User: The target is an alpha/beta hydrolase from Bacteroidota.

Target sequence: MKSRLIVISDLFGFKENNWIQNYEAILNDYFEVVFYDALVLAEIKKAGKTESELHNVFVNGGLEIAINNLLNLENELVNVLGFSIGGTIGWKAGLKGLPIKRLLTVSSTRIRKETSQPNCELNLIFGEKDSNAPSNNWFQLMELNYTRIRNAAHTFYKEKEHVEIIINRLIKEN

Starting minibinder sequence: MSEVDRMTAELVRLYGIRPAKRATVRRALAEFAADYGGLDPDEFFSSYTRPNERRMIIFVVLKRLLRNGLLTEADVRNLRR

Modelled complex:
Amino acid sequence: MKSRLIVISDLFGFKENNWIQNYEAILNDYFEVVFYDALVLAEIKKAGKTESELHNVFVNGGLEIAINNLLNLENELVNVLGFSIGGTIGWKAGLKGLPIKRLLTVSSTRIRKETSQPNCELNLIFGEKDSNAPSNNWFQLMELNYTRIRNAAHTFYKEKEHVEIIINRLIKEN
Amino acid sequence: MSEVDRMTAELVRLYGIRPAKRATVRRALAEFAADYGGLDPDEFFSSYTRPNERRMIIFVVLKRLLRNGLLTEADVRNLRR
Repeated sequence: MKSRLIVISDLFGFKENNWIQNYEAILNDYFEVVFYDALVLAEIKKAGKTESELHNVFVNGGLEIAINNLLNLENELVNVLGFSIGGTIGWKAGLKGLPIKRLLTVSSTRIRKETSQPNCELNLIFGEKDSNAPSNNWFQLMELNYTRIRNAAHTFYKEKEHVEIIINRLIKEN
Repeated sequence: MSEVDRMTAELVRLYGIRPAKRATVRRALAEFAADYGGLDPDEFFSSYTRPNERRMIIFVVLKRLLRNGLLTEADVRNLRR
């Protein structure tokens, strides 16, 4: 019986260039996979907005809306894969009671603002060149480690060459 | 049947919407597509082929309909499963 995995998109959703296709076939071999578009969860009107405008809507209410909608849509034990803002949604949903077995966040830089962590197995991945990644002090205070991807930018997870390392951090036992 | 008609039928079926409110549901789905995709509704919904993605959209649109007073609880039979 495959366990359930919820996959939560970044700020632009999954449909821009359909980058999630690089993950889908592989993930379906291991999980019953469910995809959540972060903009839909947050009830954000995407049309006509710049990246900066979308980010501002997310941080000024959209995150809370997305977390609440996710909690209404999922109420049993799940694994979570979250990209960028999607990892922040997963983290905060776990803090608000979403039962999580394993949470993998990829480029989820806003978790640096959190002082608590969900009670689950955590794996964190950041690109070396992602300047907004949490500080070493934050990781020390949280008693967490992360996987650093050499020479990788914030959006490295959209590139086919990184898919295997990301998925392996989700499926491999520690 | 158009993709927006399929989404409408699925929402109506999942939540037991009164037949008199079908057009209201269809209009809300079309408005959702414009808000989130900026495209023709049928083109937009054709990109959301996964069953869970459709259920997510249906949930959000139902929530908007209830919040805006366009549906009442009396219009929805299966609000809780």

Reply: All structures and outcomes here are computed predictions, with no experimental confirmation.

User: Does mutating the binder with E53R/F59H raise, lower or preserve binding?

Reply: It lowers predicted binding sharply. Binder Glu53 forms a salt bridge with target Lys15, whereas Arg53 lies against target Phe35, and neighbouring binder residues lose Lys15 too. His59 keeps the contacts of Phe59 and adds a hydrogen bond to target Asn69. The charge reversal seems the likelier cause, though it isn't isolated. The starting design remains the reference.

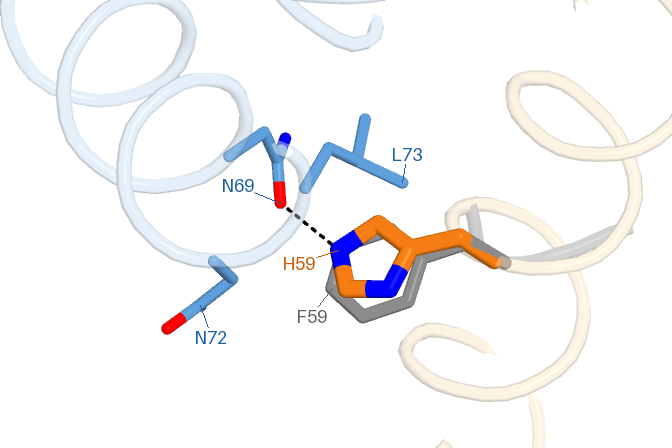
F59H beside target Asn69, Asn72 and Leu73, with the old side chain gray, the new one orange and target residues blue. Throughout, dashed lines are the polar contacts of just the one model drawn; only those that persist from model to model count as bonds in the text.

User: What does F32L/V60K do to the interaction?

Reply: It is predicted to loosen it greatly, and the candidate cannot be placed reliably. In the reference, binder Phe32 and Val60 both touch target Val40. Shrinking one and charging the other may disrupt that hydrophobic cluster.

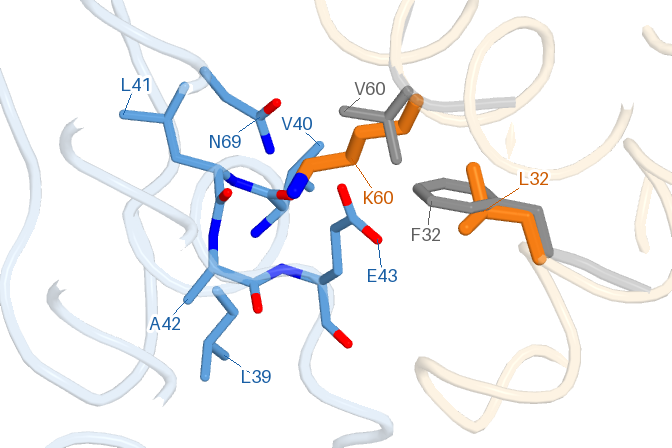
F32L/V60K overlaid on the earlier pose, near target Val40 and Glu43.

User: Is Y48M/N52H a tighter or looser binder than the reference?

Reply: Looser, as modelled. Binder Tyr48 rests against target Lys15, which Met48 only grazes. His52 hydrogen-bonds to target Tyr36 but gives up the bond from Asn52 to the backbone of target Phe35. Either loss could matter.

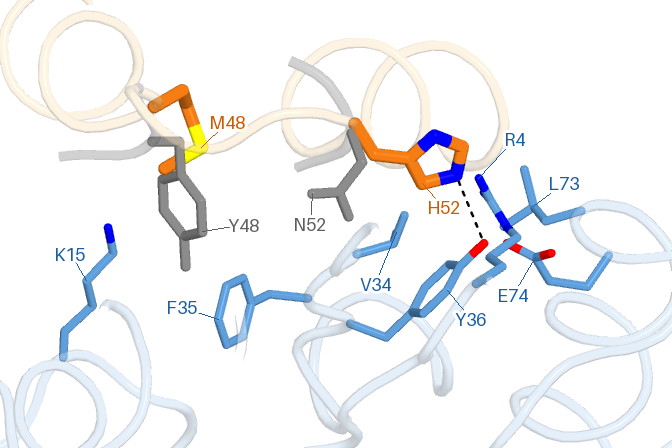
Y48M/N52H with target Lys15, Val34, Phe35 and Tyr36.

User: Does S47Q/R50I compromise binding?

Reply: Yes, it is predicted to. Gln47 retains the backbone hydrogen bond to target Lys15. Ile50 still touches target Phe35 but cannot replace the salt bridge from Arg50 to target Glu24, and binder Asn52 loses its hold on Phe35. Those lost polar links plausibly explain the decline.

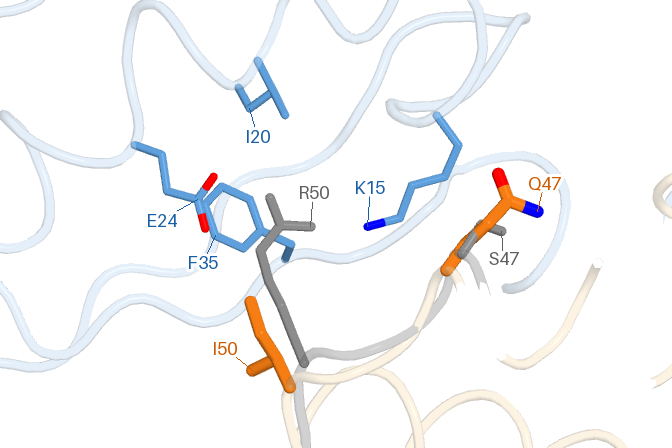
S47Q/R50I with target Lys15, Glu24 and Phe35.

User: Does Y48Q/E53F raise, lower or preserve binding?

Reply: It lowers computed binding substantially. Gln48 hardly reaches target Lys15, and Phe53 trades the salt bridge with that lysine for contact with target Asp37 and Val40. The added packing apparently cannot make up for the lost charge pair and tyrosine contact.

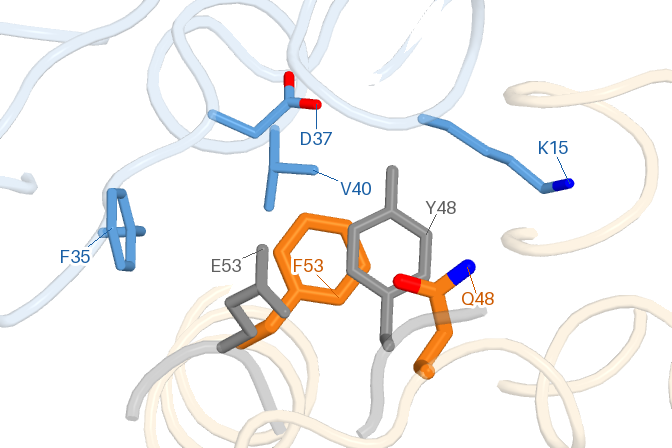
Y48Q/E53F with target Lys15, Asp37 and Val40.

User: How does K63N/R67N affect the interaction?

Reply: It loosens the modelled interaction. Binder Lys63 and Arg67 both form salt bridges with target Glu43, and Lys63 hydrogen-bonds to target Asn69. Asn63 merely brushes these residues and Asn67 has no stable partner, probably because asparagine lacks both the reach and the charge.

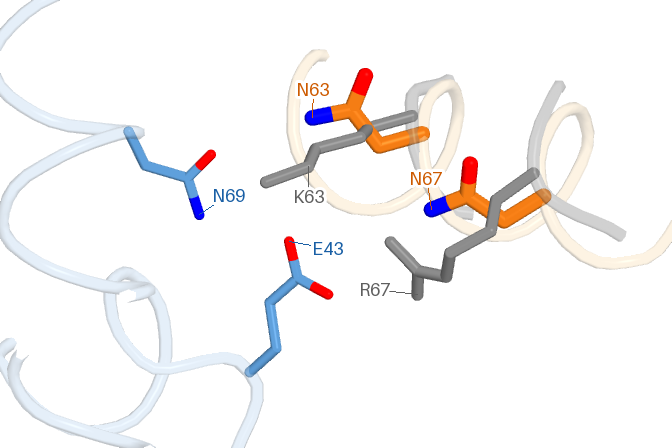
K63N/R67N with target Glu43 and Asn69.

User: Is E53H/R67Y tighter or looser than the reference?

Reply: Far looser by prediction, with no dependable binding pose. The mutations remove the binder charges that pair with target Lys15 and Glu43, so two separate anchors may weaken at once.

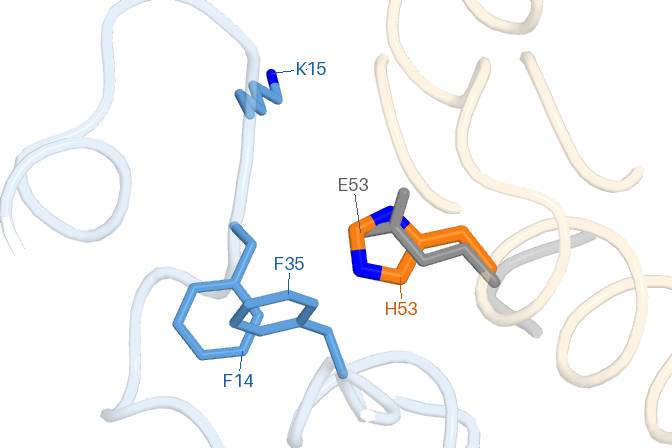
E53H with target Phe14, Lys15 and Phe35.

User: Does F32L/M56Q compromise binding?

Reply: Yes, the predicted loss is large. Leu32 fails to keep the contact of Phe32 with target Val40. Binder Met56, on helix 4, nestles among target Tyr36, Asp37, Val40 and Leu41; Gln56 loses Leu41 while hydrogen-bonding to the target backbone at Phe35 and Asp37. Those bonds seem poor compensation for hydrophobic packing.

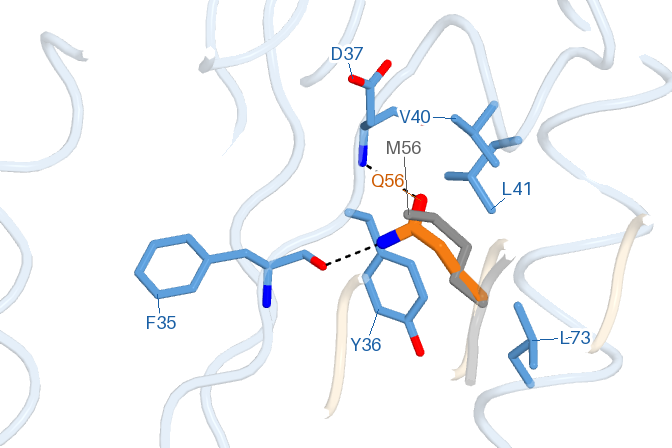
M56Q with target Phe35, Tyr36, Asp37, Val40 and Leu41.

User: Does R50A/I57L raise, lower or preserve binding?

Reply: It is expected to lower it. Leu57 meets target Val40 more fully than Ile57 does, but Ala50 loses the arginine's contacts with target Glu24 and Phe35. As with Ile50, this suggests that the long, positive side chain in this binder loop is useful.

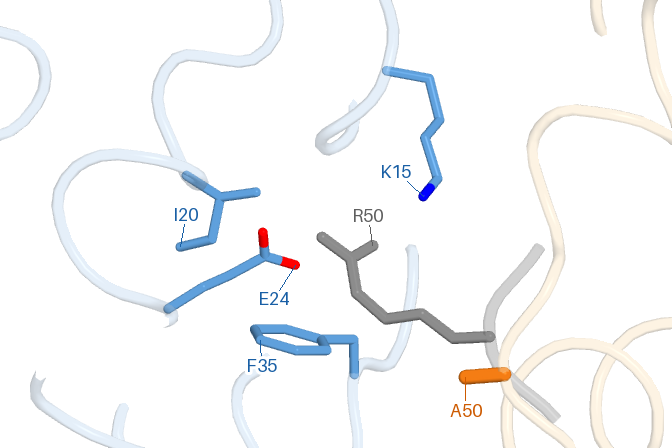
R50A with target Glu24 and Phe35.

User: What does F32P/R67Y do to the interaction?

Reply: It loosens the predicted interaction severely, leaving the pose uncertain. Proline removes the ring that covers target Val40 and may distort binder helix 2, while Tyr67 cannot form a salt bridge with target Glu43.

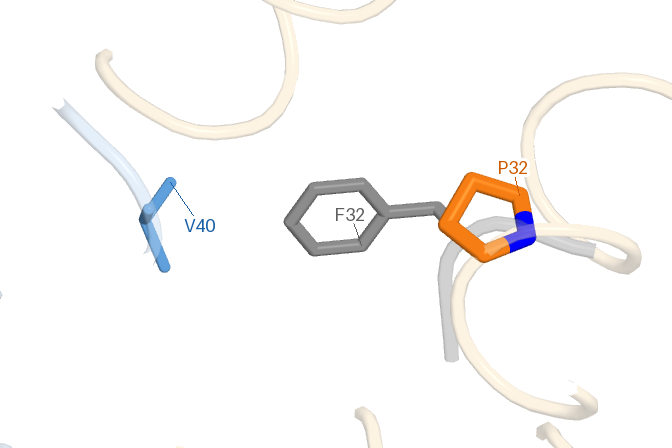
F32P with target Val40.

User: Is Y36W/Y48R tighter or looser than the reference?

Reply: Much looser, as computed. Binder Trp36 keeps target Leu39 and Val40 but loses the tyrosine's packing and backbone hydrogen bond with target Ile44. Arg48 brings a positive charge close to target Lys15. Extra bulk and repulsion could both contribute.

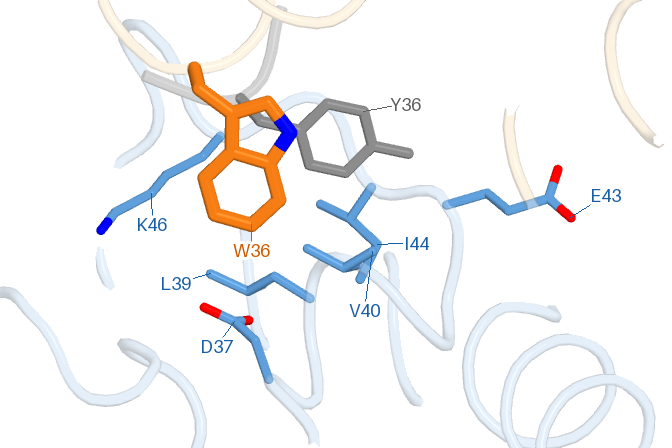
Y36W with target Leu39, Val40, Ile44 and Lys46.

User: Does E43R/M56L compromise binding?

Reply: No, it is a predicted improvement, and this candidate replaces the starting design as the reference. Binder position 43 has no lasting target contact before or after. Leu56 touches target Tyr36 and Val40, a smaller footprint than methionine's, so contacts alone don't explain the gain. The less flexible leucine may fit better, or Arg43 may act indirectly.

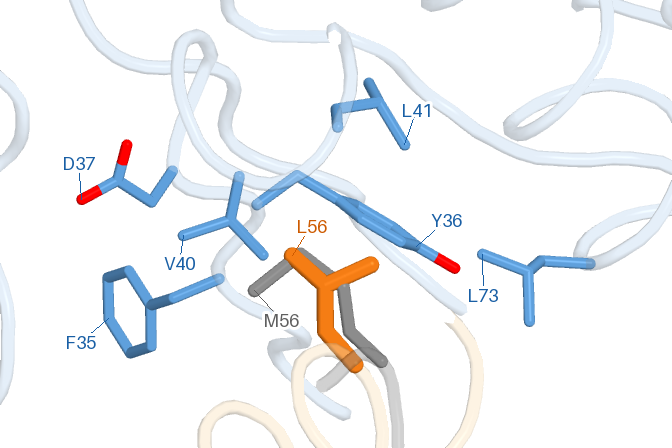
M56L with target Tyr36, Asp37, Val40 and Leu41.

User: Does L56K/R67E raise, lower or preserve binding?

Reply: It lowers predicted binding drastically, and no trustworthy pose emerges. Judging from the reference, Lys56 would put a charge against target Tyr36 and Val40, while Glu67 would repel target Glu43.

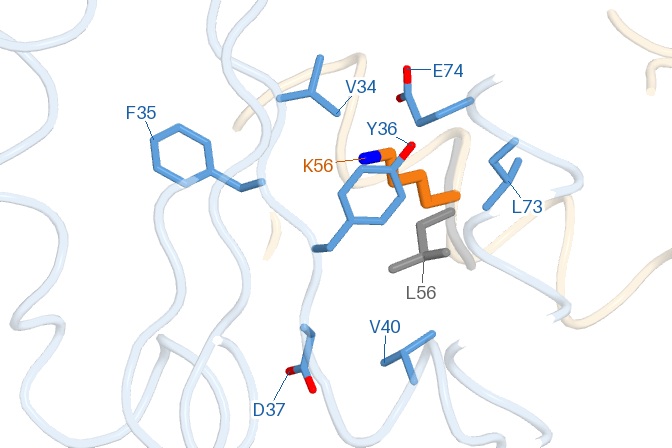
L56K overlaid on the earlier pose, near target Tyr36 and Val40.

User: What does L56A/R80L do to the interaction?

Reply: Nothing notable; the modelled interaction holds, and the reference stays. Ala56 still touches target Tyr36 and Val40, suggesting that a small nonpolar side chain can suffice. Leu80, near the binder's end, loses only glancing contacts with target Asn72 and Asn75.

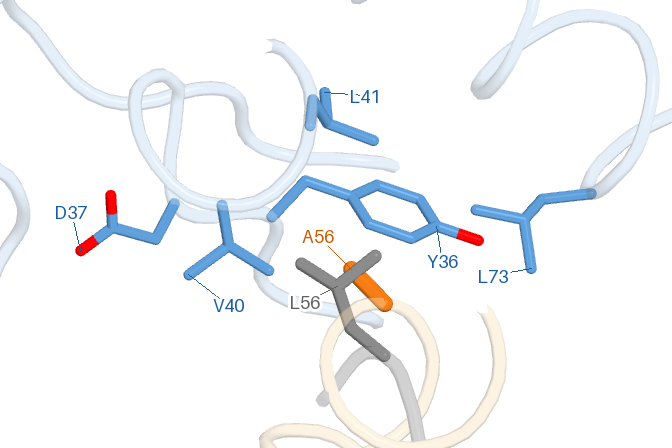
L56A with target Tyr36 and Val40.

User: Is G37E/L56F tighter or looser than the reference?

Reply: Far looser in the prediction. Binder Gly37 skims target Ala47, and Glu37 finds no steady partner. Phe56 adds contacts with target Leu41 and Leu73, but binder Glu53 loses its salt bridge to target Lys15 and binder Val60 leaves target Val40. The larger ring may push the interface out of position, though Glu37 could share the blame.

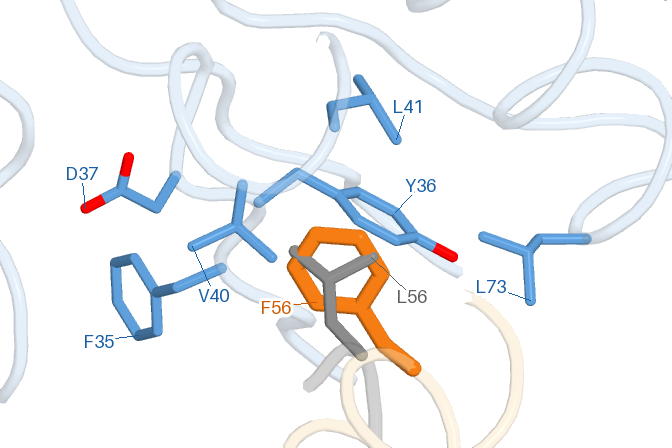
L56F with target Tyr36, Val40, Leu41 and Leu73.

User: Does Y36F/R64Q compromise binding?

Reply: No, computed binding improves, and both mutations join the reference. Binder Phe36 loses the tyrosine's hydrogen bond to target Asp37, keeps target Leu39, Val40 and Lys46, and gains a backbone hydrogen bond with target Ala47. Gln64 hydrogen-bonds to target Glu43, whereas Arg64 has no stable contact. The hydroxyl appears dispensable, but either mutation could supply the gain.

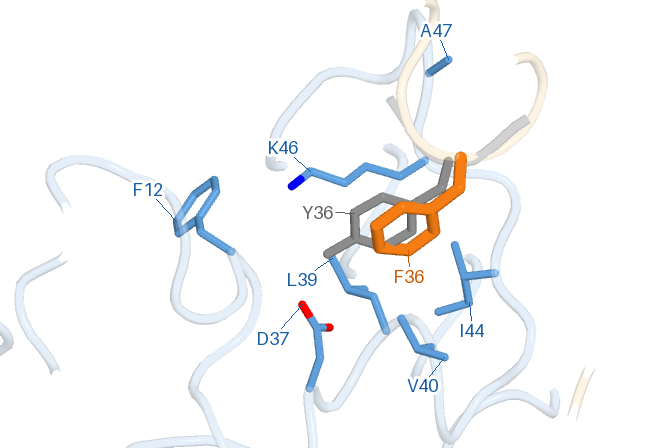
Y36F with target Asp37, Leu39, Val40, Lys46 and Ala47.

User: Does L11M/N52S raise, lower or preserve binding?

Reply: It raises predicted binding, making this candidate the reference. Binder position 11, in helix 1, has no consistent target contact either way. Ser52 keeps the asparagine's contact with target Val34 and its hydrogen bond to the backbone of target Phe35, though it no longer packs against Phe35. A smaller polar residue may suit this strand, but the contacts show no clear cause.

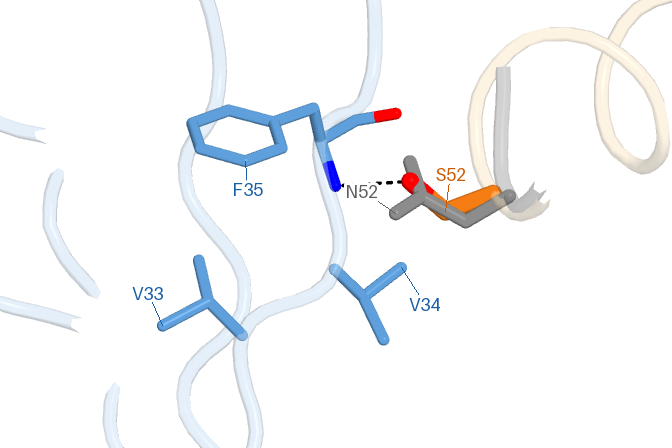
N52S with target Val33, Val34 and Phe35.

User: What does R18N/Q64A do to the interaction?

Reply: Little; predicted binding is about the same, so the reference is kept. Neither residue at binder position 18 engages the target steadily. Ala64 drops the hydrogen bond to target Glu43, which suggests that bond is not essential.

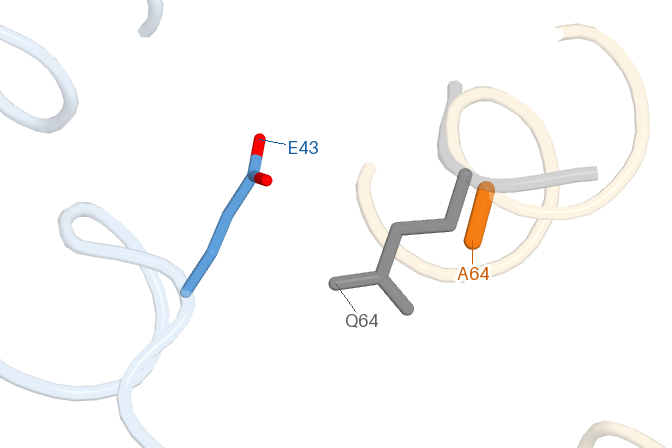
Q64A with target Glu43.

User: Which design is best overall?

Reply: The one carrying L11M/Y36F/E43R/N52S/M56L/R64Q. It is predicted to bind far better than the starting design, with a confidently modelled interface.

Its sequence is: MSEVDRMTAEMVRLYGIRPAKRATVRRALAEFAADFGGLDPDRFFSSYTRPSERRLIIFVVLKQLLRNGLLTEADVRNLRR

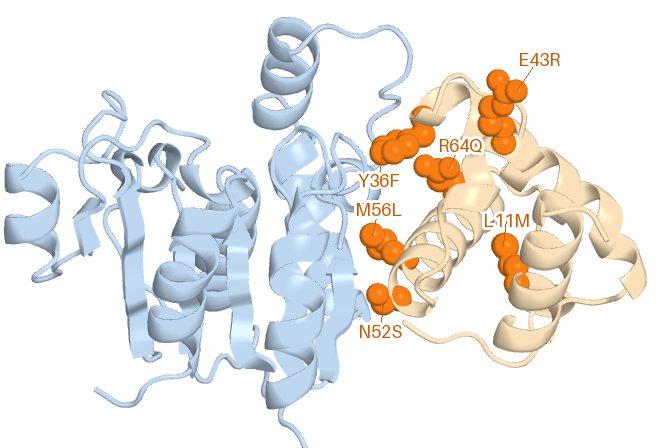
The final complex, with the target pale blue, the binder pale orange and side chains that differ from the start as orange spheres.

User: What does this target want from a binder?

Reply: The predictions favor a hydrophobic centre around target Val40, built from binder Phe32, Phe36, Leu56 and Val60, with binder Phe59 against target Leu73. Position 56 seems to suit a compact nonpolar residue, either leucine or alanine.

Around that centre they favor complementary charges: binder Glu53 for target Lys15, binder Arg50 for target Glu24, and long positive side chains at 63 and 67 near target Asn69 and Glu43. They also favor keeping binder Tyr48 against Lys15, and a small hydrogen-bonding residue at 52 for the backbone of target Phe35.

They disfavor removing those charges, replacing Phe32, or placing glutamine, lysine or phenylalanine at 56, lysine at 60 or tryptophan at 36. Because the mutations come in pairs, each preference at a single position remains an inference.